The target was a DNA-directed RNA polymerase sigma-70 factor from Bacteroidota, or possibly one domain of that protein. Sigma factors direct bacterial RNA polymerase to promoters. The site was mostly helical, with an adjoining stretch of loop, and it mixed hydrophobic side chains with charged ones.

The target sequence: MEKNIKLCKAGNRKAQKALYDFYSPILFGICRRYLKNTADAEDVFIHGMFKIFDNIHKYKGDGSFEGWMKRIMVNESLMHIRKHKKLNLTVEWSQVNDSQDPVILDQLAEEDIKDIIMELPEGYRTVFNLYVIEGYKHREIGEMLGISINTSKSQLILAKKKMREFIKKKDLDEKASYNERYK

The starting design, a 68-residue minibinder with two helices: EPPDEELTPEERKERRKRHKKLRKVNLKQIKPLAIRIINLPDGAPAGEEEALLQAFRDVIRAQLKVAQ

In silico complex, binder last:
């Protein structure tokens, strides 16, 4: 892989294609986590790939190459969100509480977690992805989204609360179906 | 793993089947970790959140590499 990176820096088209083919599923997956619309995710992915190759000479070997490319794709996805939709991040601290009934693992399908994340309102999903999946701190998320640290924290609390609600609803629906079938 | 150019069509099919199996196993690991993260209260002990988040990210990273 290091040889292909060096050749990509030199503009070698064969090496660029090899990196594209190897990393495209990973990097497109990032875009899809933020963007529900497939065409938008594809457009952002393509633009991000051009940006990666245009800027590959700036990769100094600090940290992982994969991490560097992922950061570009996250940033491109966030730029799309901010440019084409007002990110509706509402802070209502007087109404936010962390008193929650825990959800249990039951007959929920493993892929339901992905669907539940995608059902979140865009603001909750964006902060959840950045904090939980990408590993940014709340201060960094605040800078990236133009919101306060406290707003980032409250959005995560609300995201988790909404996810617990979706999981409880989905679990109850599956128990009802099972009981009806085997009653 | 060998590149696609070094594999016969049958070998490529078998690699895809193996990778599909590994993706399914990785998905089974994601659900318990996601539920623990979602249930973790604000102000949980230092390190518990970090350990859960890192475990979750490691499983997600492994899932993406298998998809290759």
């Amino acid at each position: 892989m290091e040889k292909n990176i060096k050749l990509c820096k030199a503009g070698n088209r064969k090496a660029q294609k090899a990196l594209y083919d190897f990393y495209s599923p990973i990097l497109f997956g990032i875009c899809r986590r933020y963007l529900k619309n497939t065409a938008d995710a594809e457009d952002v992915f393509i633009h991000g790939m051009f940006k990666i190759f245009d800027n590959i000479h700036k990769y100094k070997g600090d940290g992982s190459f994969e991490g560097w490319m992922k950061r570009i794709m996250v940033n491109e996805s966030l730029m799309h969100i901010r440019k084409h939709k007002k990110l509706n991040l509402t802070v209502e601290w007087s109404q936010v509480n962390d008193s929650q009934d825990p959800v249990i693992l039951d007959q929920l399908a493993e892929e339901d977690i992905k669907d539940i994340i995608m059902e979140l309102p865009e603001g909750y999903r964006t902060v959840f992805n950045l904090y939980v999946i990408e590993g940014y701190k709340h201060r960094e998320i605040g800078e990236m989204l133009g919101i306060s640290i406290n707003t980032s924290k409250s959005q995560l609390i609300l995201a988790k609360k909404k996810m617990r609600e979706f999981i409880k609803k989905k679990d109850l629906d599956e128990k009802a179906s099972y009981n009806e079938r085997y009653k | 793993e060998p590149p696609d150019e070094e594999l016969t069509p049958e070998e490529r099919k078998e690699r895809r089947k193996r990778h599909k199996k590994l993706r399914k196993v990785n998905l089974k690991q994601i659900k318990p970790l996601a539920i623990r993260i979602i249930n973790l209260p604000d102000g949980a002990p230092a390190g518990e959140e970090e350990a859960l988040l890192q475990a979750f990210r490691d499983v997600i990273r492994a899932q993406l590499k298998v998809a290759q």

All structures and effects on binding described here were computed, and none was measured. Each mutant carried one swap and was compared with the baseline, meaning the best design up to that point.

With serine in place of Ile37, on the binder's first helix, the modelled interaction got much weaker. The isoleucine had rested against the target's Val132, whereas the mutant could not be placed on the target with confidence. Serine is small and polar, so it probably could not replace that hydrophobic contact. The baseline kept Ile37.

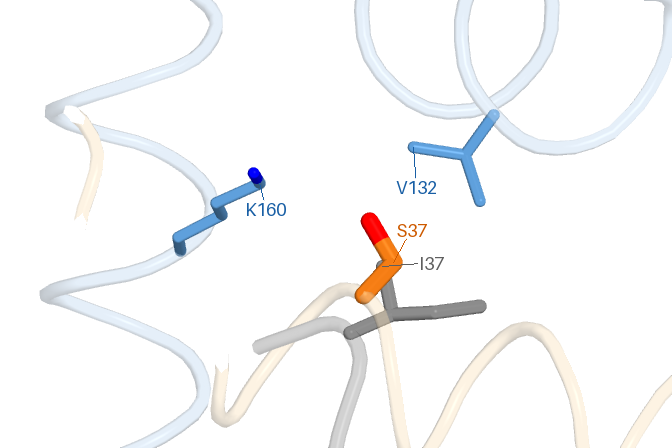
Serine (orange) in place of the binder's Ile37 (gray), with target residues Val132 and Lys160 in blue. The close-ups each come from a single predicted structure, whose polar contacts are dashed; some don't hold up in repeat predictions, and the text doesn't count them.

Alanine in place of Arg57, on the second helix, was strongly disfavored by the calculation. The arginine had hydrogen-bonded to the backbone of target residues Tyr131 and Val132 while lying against Ile133. No reliable complex emerged for the mutant, presumably because a methyl group offers neither the reach nor the hydrogen-bond donors of arginine. Arg57 stayed.

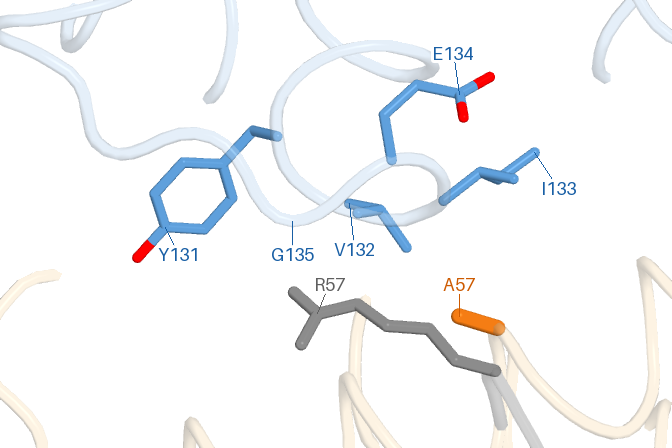
Alanine in place of the binder's Arg57, beside the target stretch from Tyr131 to Gly135.

Asparagine in place of Gln68, at the binder's C-terminus, made the modelled interaction stronger. Glutamine had touched the target's Ile26, and the shorter amide touched Pro25 instead. Elsewhere, binder Arg61 no longer sat near the like charge of target Lys70, and binder Lys31 lost a hydrogen bond to the backbone of target Asp106. These mixed changes offered no clear explanation for the gain. The mutant became the baseline.

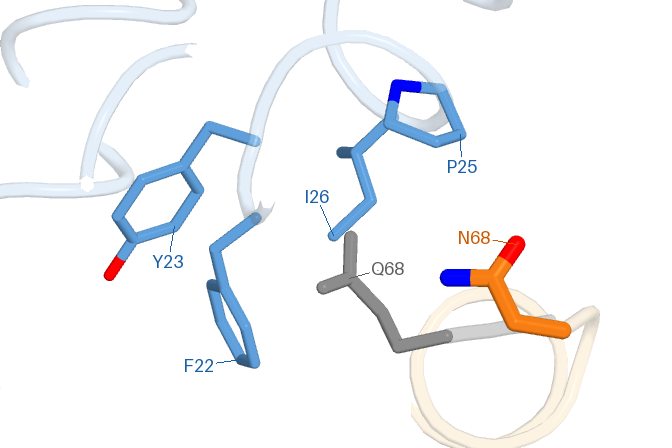
Asparagine in place of the binder's Gln68, with target residues Phe22, Tyr23, Pro25 and Ile26.

Leucine in place of Ile38, on the first helix, was heavily disfavored by the calculation. Isoleucine had fitted against the target's Lys160, Met163 and Arg164. Leucine kept the backbone hydrogen bond to Arg164 but lost the packing against it. Binder Lys31 also parted from target Ile113, although the backbone of binder Ile37 gained a hydrogen bond to target Lys160. Since the two side chains are isomers, shape was the likely problem, and the swap was dropped.

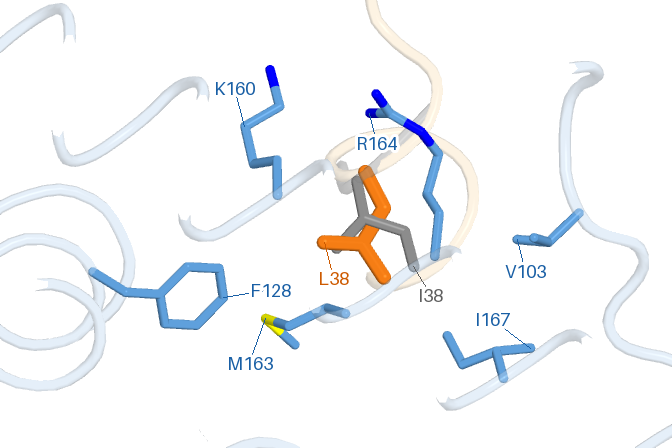
Leucine in place of the binder's Ile38, among target residues including Lys160, Met163 and Arg164.

Valine in place of the same Ile38 left the modelled interaction about as strong as before. It preserved the contacts with the target's Lys160, Met163 and Arg164, and binder Ile35 picked up target Ile167. Valine and isoleucine both branch at the beta carbon, while leucine branches farther out, which suggested that bulk near the backbone mattered more here than overall size. The baseline retained isoleucine.

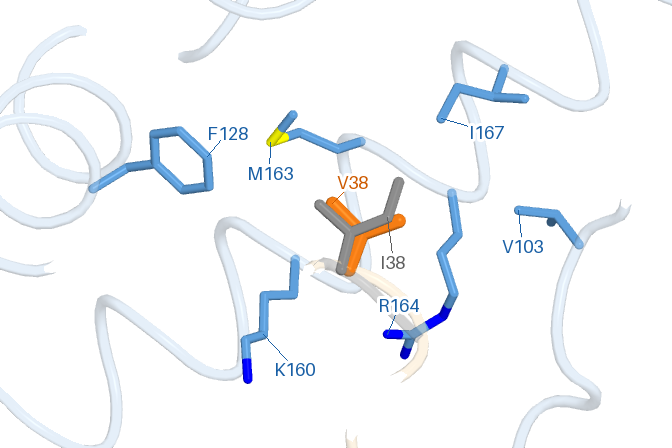
Valine in place of the binder's Ile38, among target residues including Lys160, Met163 and Arg164.

Valine in place of Ile35, also on the first helix, was neither favored nor disfavored by the calculation. The smaller side chain held on to Leu105 in the target loop but no longer reached Val103. Binder Leu40 lost its backbone hydrogen bond to target Lys160, and binder Arg61 again approached target Lys70. The position apparently tolerated a small trim, but the swap was not carried forward.

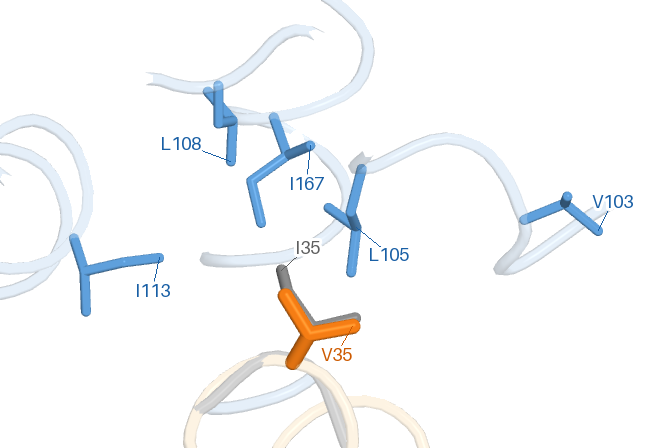
Valine in place of the binder's Ile35, near target residues including Val103, Leu105 and Leu108.

When leucine stood in place of Asn39, at the end of the first helix, the modelled interaction became far weaker. Asparagine had lain against the target's Pro102 and hydrogen-bonded to the backbone of Val103. The mutant had no trustworthy bound arrangement. Leucine is roughly similar in size but its side chain cannot hydrogen-bond, so the amide was probably what this loop required. Asn39 remained.

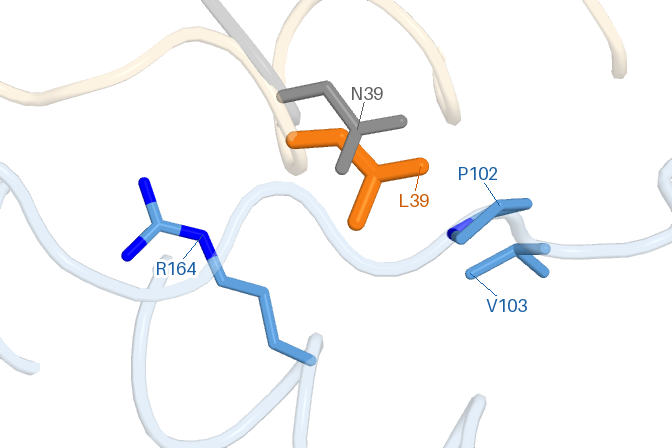
Leucine in place of the binder's Asn39, with target residues Pro102, Val103 and Arg164.

Leucine in place of Phe56, on the second helix, weakened the modelled interaction greatly. The ring had covered the target's Val132, and without it the calculation found no convincing way to seat the binder. Hydrophobic character alone seemed insufficient, perhaps because leucine lacks the reach and broad face of a ring. The baseline was unchanged.

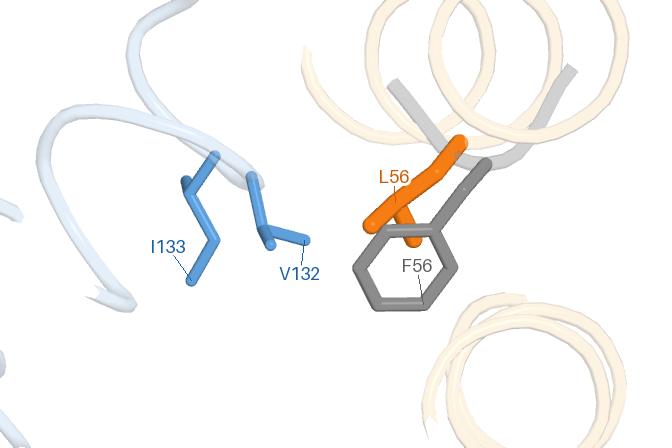
Leucine in place of the binder's Phe56, with target residues Val132 and Ile133.

Glutamate in place of the binder's Ile37 was sharply disfavored by the calculation. As with serine, the complex was too uncertain to show what replaced the contact with target Val132. Burying a carboxylate against a nonpolar surface is costly, and the two mutants together pointed to a need for a hydrophobic side chain. Isoleucine was kept.

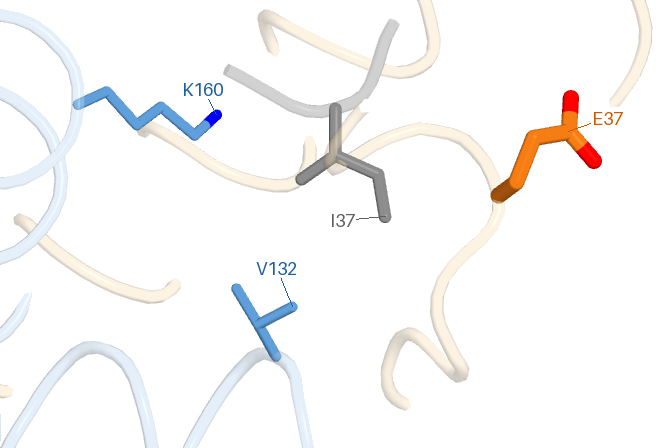
Glutamate in place of the binder's Ile37, laid onto the earlier design's pose, with target residues Val132 and Lys160.

With aspartate in place of Leu64, on the second helix, the modelled interaction got stronger. Leucine had leaned on the target's Ile26, and aspartate kept that contact while adding a salt bridge to Arg33. The new charge pair plausibly explained the gain, which came even though binder Arg61 moved back near target Lys70. A carboxylate can suit an interface when an opposite charge lies within reach. Asp64 joined Asn68 in the baseline.

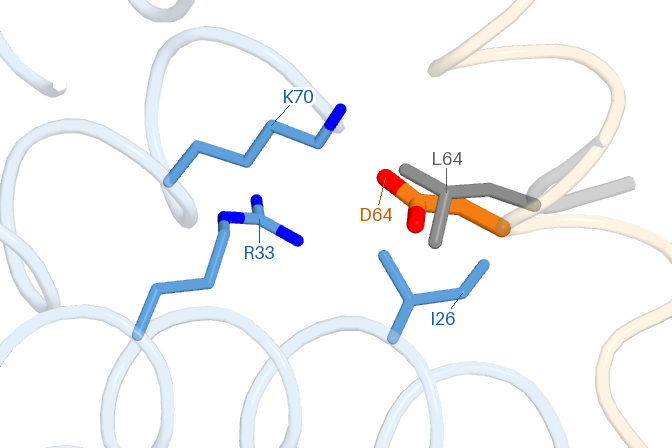
Aspartate in place of the binder's Leu64, with target residues Ile26, Arg33 and Lys70.

Tryptophan in place of Glu49, early in the second helix, was disfavored by the calculation. Both side chains touched the target's Tyr131 and hydrogen-bonded to it, and the mutant even added a hydrogen bond from the backbone of binder Asp42 to target Asp98. The contacts therefore did not explain the loss, though the extra bulk or missing charge may have contributed. Glu49 stayed.

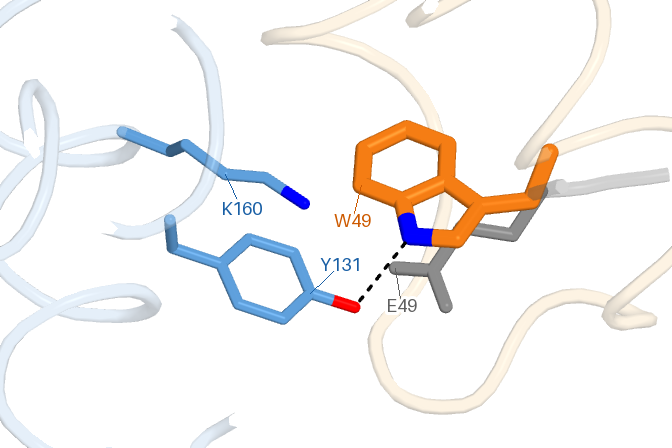
Tryptophan in place of the binder's Glu49, with target residues Tyr131 and Lys160.

Leucine in place of Ala34, on the first helix, was favored by the calculation. Alanine had sat against the target's Ile113, yet the larger leucine only grazed Ile113 and Phe128. Other contacts shifted: binder Pro32 and Ile35 gained target Leu105 and Leu108, respectively, and binder Pro3 met target Asp21, while binder Leu27 and Lys31 left target Glu110. The benefit may thus have come from the helix settling differently against the loop. Leu34 was carried forward.

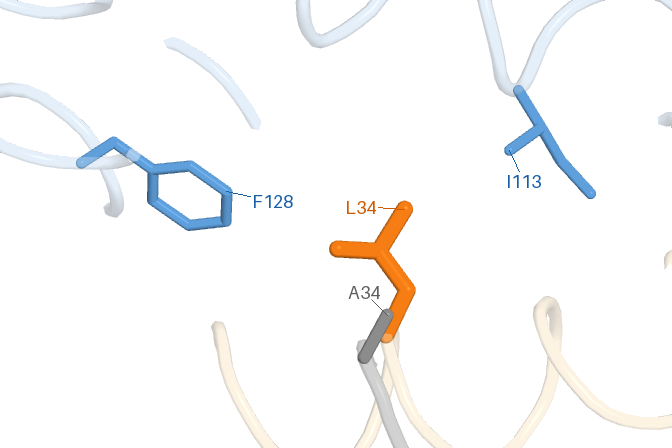
Leucine in place of the binder's Ala34, with target residues Ile113 and Phe128.

Valine in place of Leu53, on the second helix, made the modelled interaction much weaker. Leucine had spanned the target's Tyr131 and Val132, but valine reached only Val132. Among other changes, binder Ile37 lost target Val132 and binder Phe56 lost target Ile133. New polar contacts, including a salt bridge from binder Glu49 to target Lys160, did not compensate. Shortening one side chain seemed to loosen a whole hydrophobic cluster, and the swap was set aside.

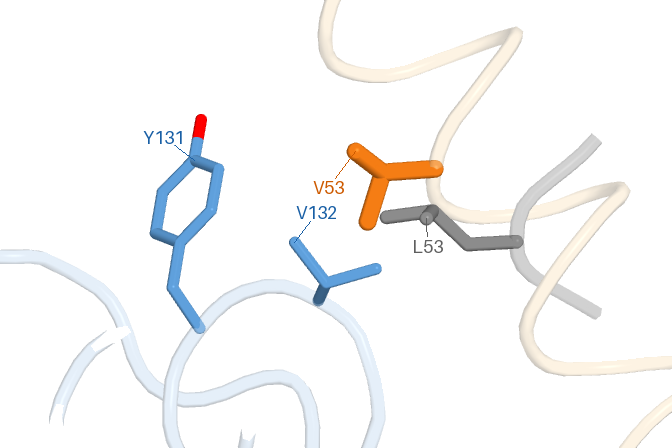
Valine in place of the binder's Leu53, with target residues Tyr131 and Val132.

Arginine in place of Lys31, on the first helix, made no appreciable difference to the modelled interaction. Either residue hydrogen-bonded to the backbone of the target's Leu105 and Leu108 and lay along those residues and Ile113. Nearby, binder Ile35 traded target Val103 for Ile104, and the backbone of binder Leu40 bonded to target Lys160. Both long, basic side chains appeared able to do the job, and lysine remained in the baseline.

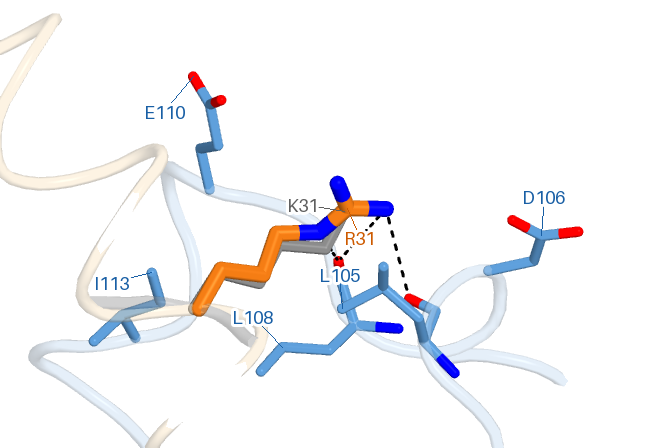
Arginine in place of the binder's Lys31, among target residues including Leu105, Leu108 and Ile113.

With tyrosine in place of Glu5, in the binder's N-terminal loop, the modelled interaction held roughly steady. Glutamate had formed a salt bridge with the target's Lys17. Tyrosine instead rested against that lysine and hydrogen-bonded to target Asp21, so one set of contacts probably offset the other. The swap was not adopted.

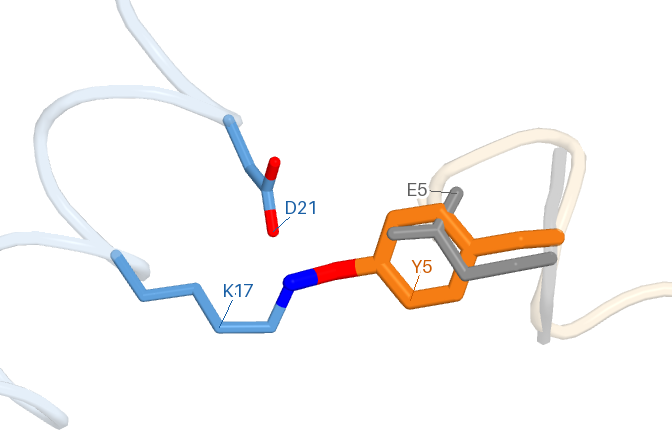
Tyrosine in place of the binder's Glu5, with target residues Lys17 and Asp21.

Phenylalanine in place of Ile60, on the second helix, left the modelled interaction weaker. Isoleucine had only brushed the target's Arg33 and Ile133, and the ring made fuller contact with both. However, binder Phe56 lost Ile133, and binder Arg61 lost both its contact with target Ile26 and its salt bridge to Glu66. The larger side chain may have gained its place at its neighbors' expense. Ile60 was retained.

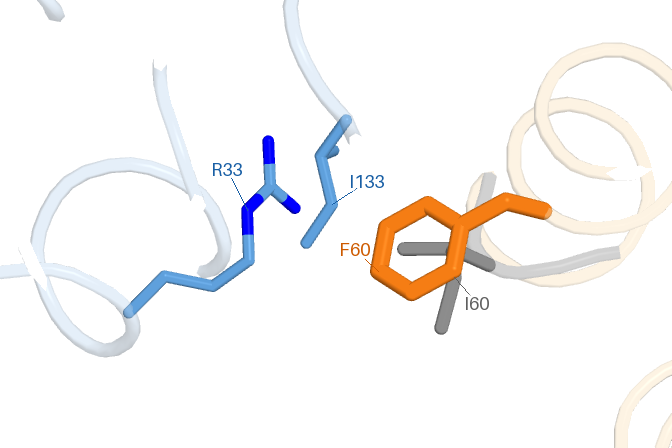
Phenylalanine in place of the binder's Ile60, with target residues Arg33 and Ile133.

The best design overall carried leucine in place of Ala34, aspartate in place of Leu64 and asparagine in place of Gln68. Its modelled interaction was much stronger than that of the starting design, and its interface was predicted with confidence.

Its sequence: EPPDEELTPEERKERRKRHKKLRKVNLKQIKPLLIRIINLPDGAPAGEEEALLQAFRDVIRAQDKVAN

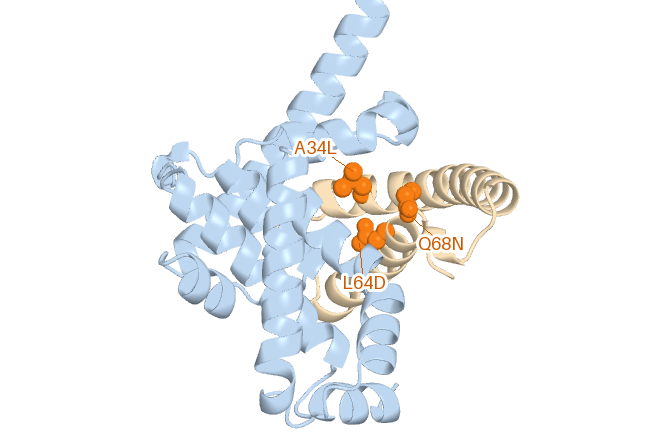
The whole final complex, with the target in pale blue, the binder in pale orange, and the binder's Leu34, Asp64 and Asn68 side chains as orange spheres.

Taken together, the predictions favored a binder that enclosed the target's Tyr131, Val132 and Ile133. This patch called for a hydrophobic residue at binder position 37, an aromatic ring at 56, the reach of leucine at 53, and arginine at 57 to bond with the target backbone. Along the first helix, the calculation preferred a beta-branched residue at 38 against target Lys160, Met163 and Arg164, and asparagine at 39 for the backbone of the target loop. It also favored leucine at 34, aspartate at 64 opposite target Arg33 and, for less clear reasons, asparagine at 68.

The predictions allowed some freedom in the binder, accepting lysine or arginine at 31, isoleucine or valine at 35, and glutamate or tyrosine at 5. They argued against polar or charged residues at 37, leucine at 38 or 39, smaller side chains at 53, 56 or 57, and bulky aromatic rings at 49 or 60.